# Antibody side chains at the surface of a divalent ion tolerance protein

The target was a divalent ion tolerance protein from a fungus of uncertain classification, and the binder was an antibody Fv.

Target sequence: MSKCVPDIRAIFVTCPNEEIAKKLSRGLLTEKLVACINVIPKVTSMYWWDGEIEESTEVLLMMKTAADKVENVIQHVNENHPYDVPEVISIKIDDGSKEYMNWVTDSVRKPQLQ

Starting Fv: VH: DVQLQESGPSLVKPSQTLSLTCSVTGDLVSLQYWSWIRKFPGNRLEYMGYVDPNGKPGYNPSLKSRISITRDTSKNQYYLDLNSVTTEDTATYYCANDVRGYWGQGTLVTVSA VL: DIVLTQSPATLSVTPGNSVSLSCRASQSINTLLHWYQQKSHESPRLLIKAVSTRMSGIPSRFSGSGSGTDFTLSINSVETEDFGMYFCQQYLTKIKTFGGGTKLEIK

The predicted pose of the binder on its target:
């Protein structure tokens, strides 16, 4: 495992449909909060609700960004997502191709913040 | 800016169906949760139900046999139908996106013979 | 059902003084509680979301605290425009519930 890998996070967000997922994705990308978003359609979500296991079809967003953007991503999702309590969770990426990991960092860096 | 406006009758007779329309501007009905909330005389608020971004409704169990919430995305509107009303249904009815804090002005509906 | 009990029902205050309004939930709702203000002949206005986050344009004299079952809305140095009804709302469940309200009135 490389110790020189930039601190990159994967962020997962569930959305009720693809139209909302794409709108949220465009907002995040426009504000340079994330480098890349995969939109994964037709995810079956299963969870307890009102004493029963409920199933729903949702859309999953997987995003890549720098660690220092995670809080801003969470805030943006909380402000723009239709759910009262959106699912927005982060995991650390341990390793990856160096060029891609650097591209992620560069894609979310504002020019005046070097 | 998101704006919501209720429309419909102000007087409904007992046993009839109360039908209200909410017209939304500044956002798309297909992109949010949209709810109906009513305020009884005496200032009690009741959350009646919602329609989700996929058009699926959720209803307060106290109303489930009488309530229908639907939408028309081409008109950017959503609707409340409350069947078999009684004088106990006299209230000010609000359409709302209460997740974001947007409320209509409210419309008083009186149920009276 | 999650019941929200607000106290006091009525609170009389001289402008310039500070007040606290209570909301108690019948079971834990963590921090899933909003505060609304409603003045006469107006729609409810979302004041504070998620216990403590003021909505845009809400003066800093309003603050909220609490978690679990006990929640407080504080108004430091009440101004004349603050009089009206205050409601708490839980949003842990999809079918939300409101407290019975506290009327804030001039003493």

The site on the target comprised a loop and helix from P16 to K23, a region around W49, D50 and E54, and a loop from H81 to V85. Numbering is sequential along each chain and follows no antibody scheme. All structures and binding outcomes were computed, not measured. Each step was compared with the parent sequence, the best design up to that point.

## Step 1: Two tyrosines

The replacements were heavy-chain Y33F and light-chain Y91R. Y33 had rested against target P82 and Y83, and Y91 against target D84 and V85. Placed in the starting sequence, the pair shifted predicted binding favorably and was carried forward.

F33 kept both contacts, while R91 lay against target D84 and formed a salt bridge with it. Pairing that acid was the likelier benefit, although neither replacement was tested alone.

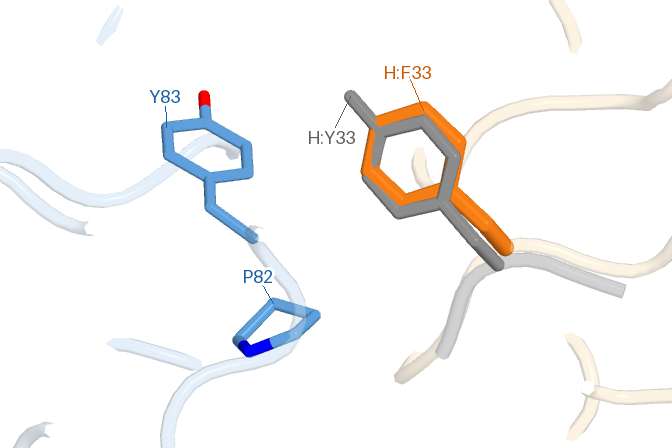
Heavy-chain Y33F beside target P82 and Y83, with the old side chain gray, the new one orange and target residues blue. Each close-up shows one of several predicted models, with close polar atoms joined by dashes; only those that persist from model to model count as bonds in the text.

## Step 2: Three heavy-chain positions

Heavy-chain D27E, F33L and R100W came together. D27 had grazed target K23, F33 had contacted target P82 and Y83, and R100 had hydrogen-bonded to the target H81 backbone. In the model, the combination appeared neutral, and the parent sequence stayed.

E27 formed a salt bridge with target K23 and W100 leaned on target E79, but L33 had no stable contact. Gains and losses may have cancelled.

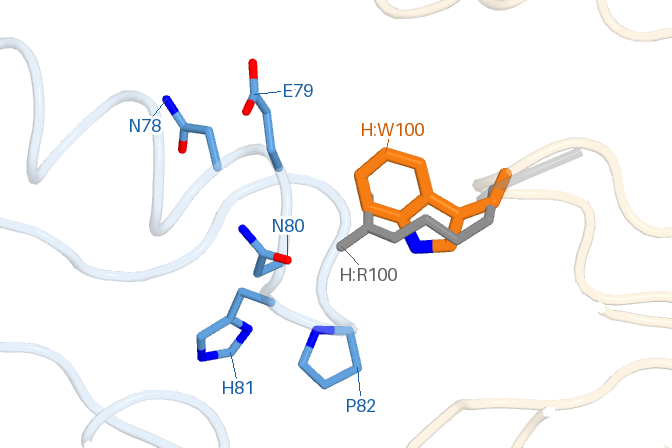
Heavy-chain R100W beside target N78 through P82.

## Step 3: Two basic residues

This step paired heavy-chain R100I with light-chain K94M. R100 had bonded to the target H81 backbone. K94 had lain against target W49, made a backbone hydrogen bond to D50 and formed a salt bridge with E54. The computed verdict on binding was strongly unfavorable.

M94 kept only the W49 contact, and I100 held nothing steadily. Nonpolar side chains probably could not make up for the lost polar interactions.

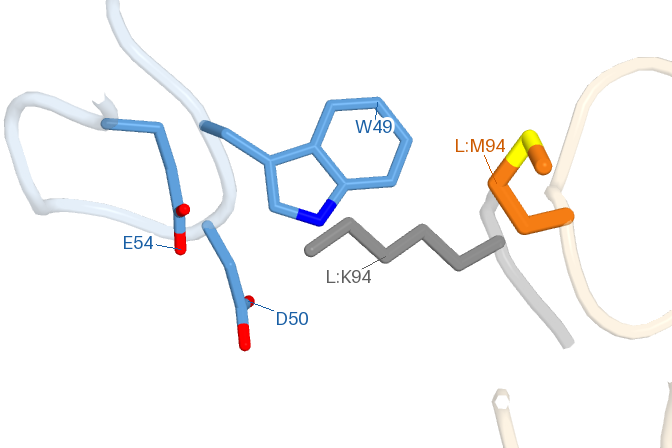
Light-chain K94M beside target W49, D50 and E54.

## Step 4: Three separate loops

Heavy-chain L28Y and N54L accompanied light-chain K94Y. L28 had brushed target E19, N54 had hydrogen-bonded to target N17 and the P16 backbone, and K94 had engaged target W49, D50 and E54. The predicted advantage went to the parent sequence by a wide margin.

The variant could not be placed reliably on the target, so no contacts explained the result.

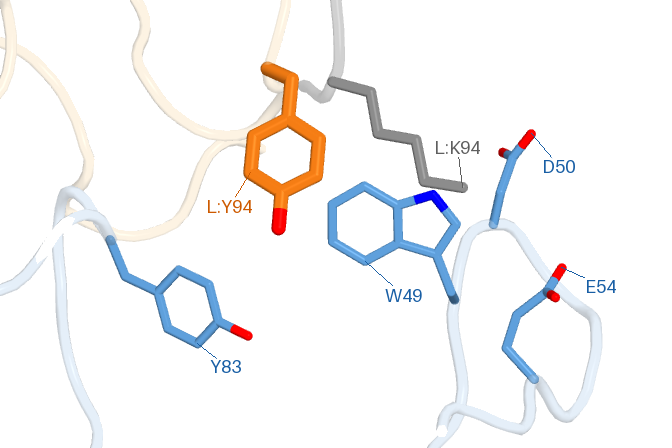
Light-chain K94Y with target W49, D50, E54 and Y83.

## Step 5: Near the target helix

The replacements were heavy-chain L31H and N54L. L31 had nestled against target E19, I20 and K23, while N54 had bonded to target P16 and N17. With both made, predicted affinity fell sharply.

Again the bound arrangement was uncertain. Steps 4 and 5 shared N54L, and a leucine side chain cannot hydrogen-bond, which made it a plausible but unproven cause.

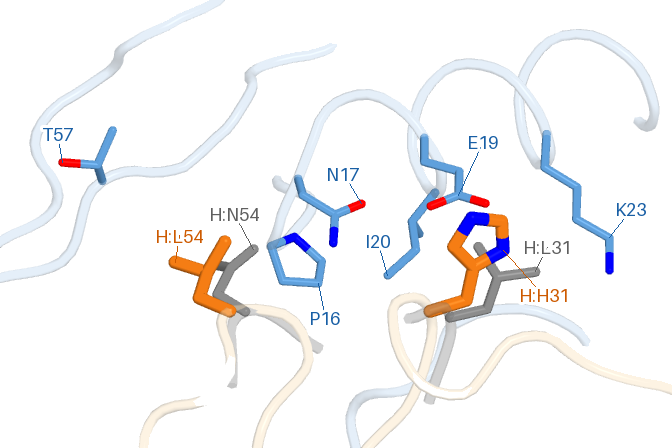
Heavy-chain L31H and N54L, laid onto the earlier design's pose, near target P16, N17, E19, I20 and K23.

## Step 6: Serine out, serine in

Heavy-chain S30A joined light-chain R91S and L92Q. S30 had hydrogen-bonded to target E19, R91 had paired with target D84, and L92 had skimmed target W49. In the parent sequence, these replacements shifted modelled binding unfavorably.

A30 and Q92 made only glancing contacts. S91 hydrogen-bonded to target D84, and light-chain K49 gained a salt bridge to it. These bonds apparently did not offset those lost.

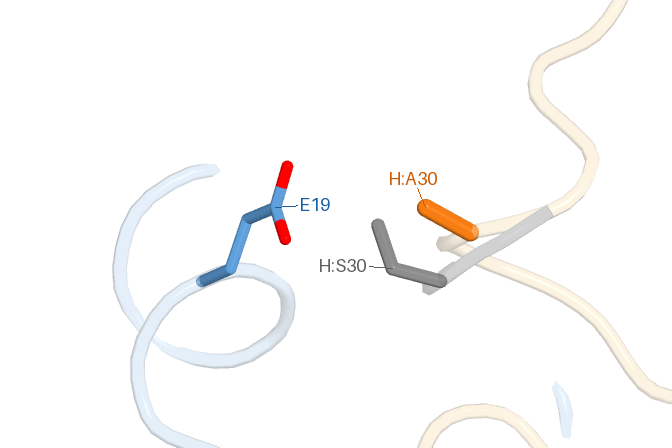
Heavy-chain S30A beside target E19.

## Step 7: Arginine to lysine

Heavy-chain K56Y came with light-chain R91K and T93H. K56 had lacked a stable contact, R91 had paired with target D84, and T93 had grazed target D50. By computation, the set appeared to compromise binding.

Y56 remained unengaged, and H93 gained packing and a hydrogen bond with target D50. K91 kept the salt bridge but lost the packing, suggesting that arginine's broad, flat end offered more than charge.

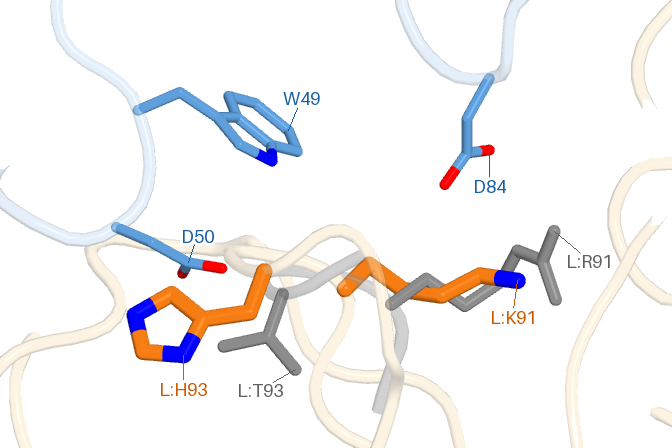
Light-chain T93H and R91K beside target W49, D50 and D84.

## Step 8: Threonine and phenylalanine

Heavy-chain F33T and light-chain R91F changed the residues facing target P82 and Y83, and target D84, respectively. The predicted binding verdict was unfavorable.

T33 scarcely reached P82, and F91 lay against target D84 and V85 without a salt bridge. Heavy-chain R100 gained contacts with target N80, but heavy-chain D98 now sat near target D84. Reduced packing and repulsion between these acids may both have contributed.

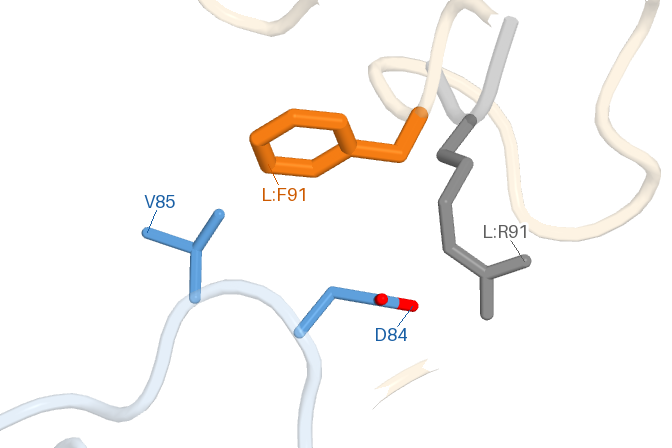
Light-chain R91F beside target D84 and V85.

## Step 9: Asparagine and tyrosine

Heavy-chain F33N and light-chain R91Y again replaced the ring on target P82 and Y83 and the arginine paired with target D84. In modelled binding, the advantage lay with the parent sequence.

N33 only brushed P82, Y91 resumed its starting contacts, and heavy-chain D98 again lay near target D84. The explanation was probably similar to that in step 8.

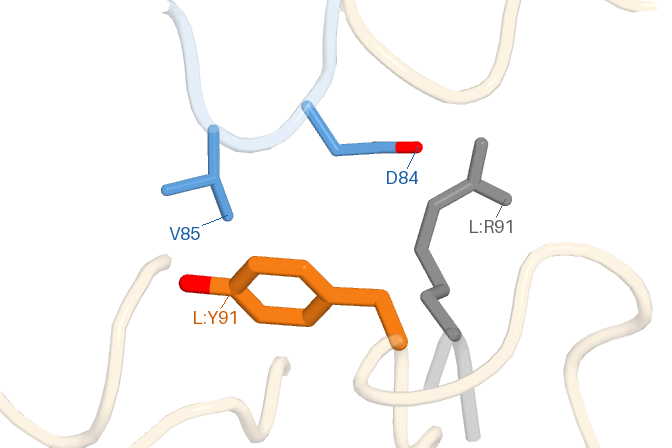
Light-chain R91Y beside target D84 and V85.

## Step 10: Valine and phenylalanine

Heavy-chain D27T and F33V accompanied light-chain R91F. The old residues had, respectively, grazed target K23, covered P82 and Y83, and paired with D84. Predicted affinity was about preserved, and the parent sequence stayed.

T27 had no lasting contact, F91 met target D84 and V85, and V33 retained P82 and Y83. The contrast with step 8 suggested value in nonpolar packing there, though position 27 also differed. The salt bridge from light-chain 91 was evidently dispensable in this combination.

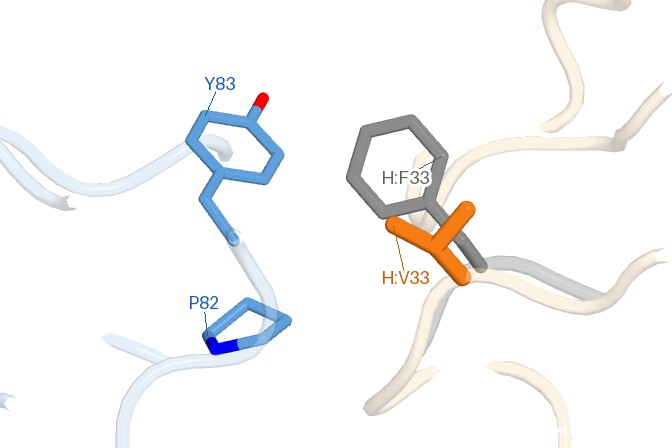
Heavy-chain F33V beside target P82 and Y83.

## Step 11: Lysine to arginine

Heavy-chain D27L and L28F joined light-chain K94R. D27 and L28 had lightly touched target K23 and E19, while K94 had engaged target W49, D50 and E54. Together, the replacements moved predicted binding in an unfavorable direction.

L27 and F28 made no steady contacts. R94 retained W49 and E54 but lost the D50 bond, and light-chain R91 lost its packing against target D84. The bulkier arginine may have displaced this light-chain loop.

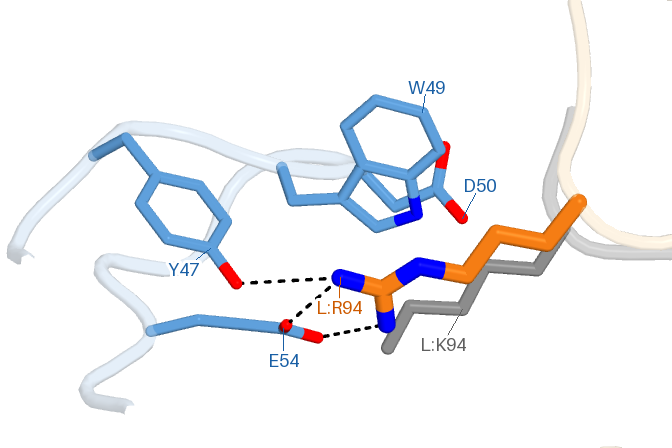
Light-chain K94R beside target Y47, W49, D50 and E54.

## Step 12: Three basic side chains

The replacements were heavy-chain V99R and R100K and light-chain N30R. V99 had rested on target D84, R100 had bonded to the target H81 backbone, and N30 had lacked a stable partner. In the model, the set appeared to boost binding, and it became the parent sequence.

R99 hydrogen-bonded to the backbone of target H81 and P82 and lay against P82 and D84. Neither K100 nor R30 engaged steadily. Arginine's reach toward backbone carbonyls offered a likely explanation, although V99R was not isolated.

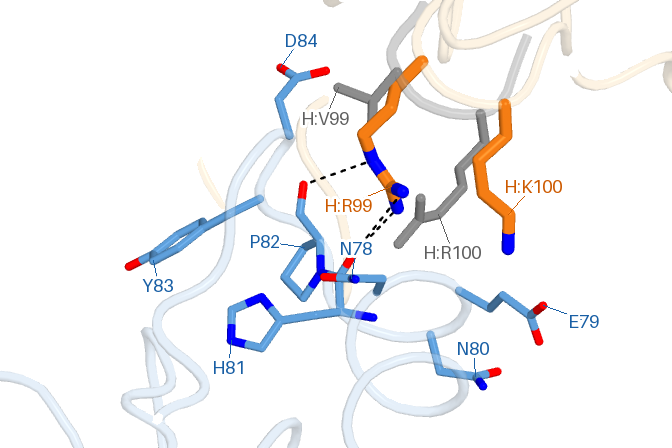
Heavy-chain V99R and R100K beside target N78 through D84.

## Step 13: Serine and threonine

Heavy-chain S30T was paired with light-chain T93S. S30 had hydrogen-bonded to target N17 and E19, while T93 had no steady contact in this parent sequence. The computed binding verdict was favorable, and both were carried forward.

T30 kept both bonds, and S93 skimmed target W49 and D50. Nearby, light-chain L92 gained a backbone hydrogen bond to target W49, while light-chain K94 regained its bond to target D50 and pressed against E54. The smaller serine may have let its neighbors settle closer, though T30 could also have contributed.

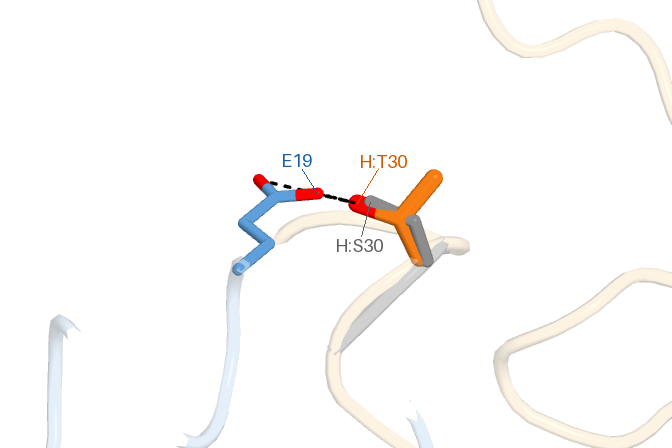
Heavy-chain S30T beside target E19.

## Step 14: The third light-chain loop

Light-chain R91P and S93V replaced a partner of target D84 and a residue bordering target W49 and D50. The parent sequence held a large predicted advantage.

P91 hardly reached D84, and V93 had no stable contact. Light-chain L92 and K94 lost their backbone bonds to the target. Heavy-chain R99 gained a salt bridge to target D84 but lost its P82 bond. Proline may have distorted the light-chain loop as well as removing a charge.

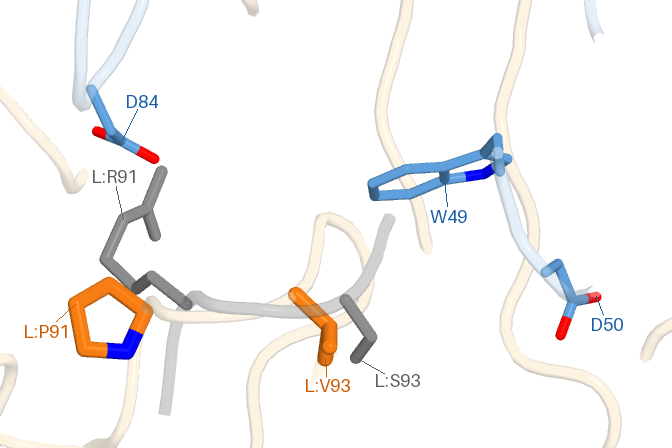
Light-chain R91P and S93V beside target W49, D50 and D84.

## Step 15: Glutamine and phenylalanine

Heavy-chain L31Q and N54F came together. L31 had contacted target E19 and I20, and N54 had bonded to target P16 and N17. With these replacements, expected affinity dropped steeply.

Q31 kept only I20. F54 rested against target P16, S56 and E58 but made neither hydrogen bond, suggesting that added bulk was a poor substitute for matched polar groups.

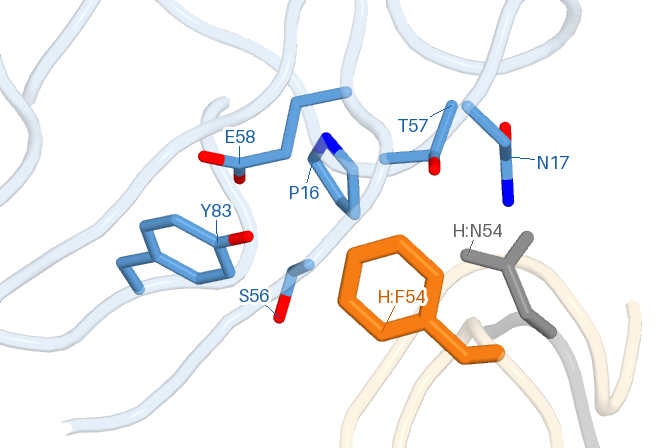
Heavy-chain N54F beside target P16, N17, S56, T57, E58 and Y83.

## The resulting design

The best design came from step 13, and its predicted binding was far better than that of the starting Fv, with a confidently modelled interface. It carried heavy-chain S30T, Y33F, V99R and R100K, and light-chain N30R, Y91R and T93S.

Final Fv: VH: DVQLQESGPSLVKPSQTLSLTCSVTGDLVTLQFWSWIRKFPGNRLEYMGYVDPNGKPGYNPSLKSRISITRDTSKNQYYLDLNSVTTEDTATYYCANDRKGYWGQGTLVTVSA VL: DIVLTQSPATLSVTPGNSVSLSCRASQSIRTLLHWYQQKSHESPRLLIKAVSTRMSGIPSRFSGSGSGTDFTLSINSVETEDFGMYFCQQRLSKIKTFGGGTKLEIK

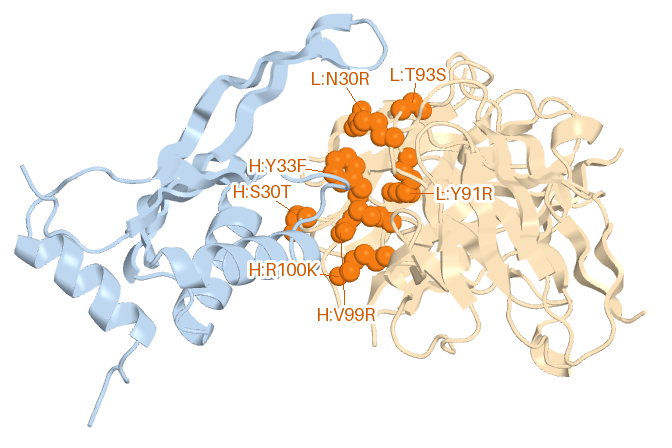
The final complex, with the target pale blue, the binder pale orange and side chains that differ from the start as orange spheres.

## What this target wanted

Because replacements always came in groups, these preferences were inferences. Along target H81 to V85, the predictions favored arginines at light-chain 91 and heavy-chain 99, and a nonpolar side chain such as phenylalanine at heavy-chain 33. Light-chain K96 and L32, never varied, also held target D84 and V85.

Near target P16 to I20, they favored a small hydroxyl-bearing residue at heavy-chain 30, leucine at 31 and asparagine at 54, beside the unchanged P53. At target W49, D50 and E54, they favored light-chain K94 next to a small residue at 93.

The predictions argued against hydrophobic replacements at heavy-chain 54, uncharged residues at light-chain 94 and proline at light-chain 91, all of which accompanied large losses, and more mildly against small polar residues at heavy-chain 33. Overall, they favored basic side chains of suitable shape near the target's acids, with backbone hydrogen bonds kept intact.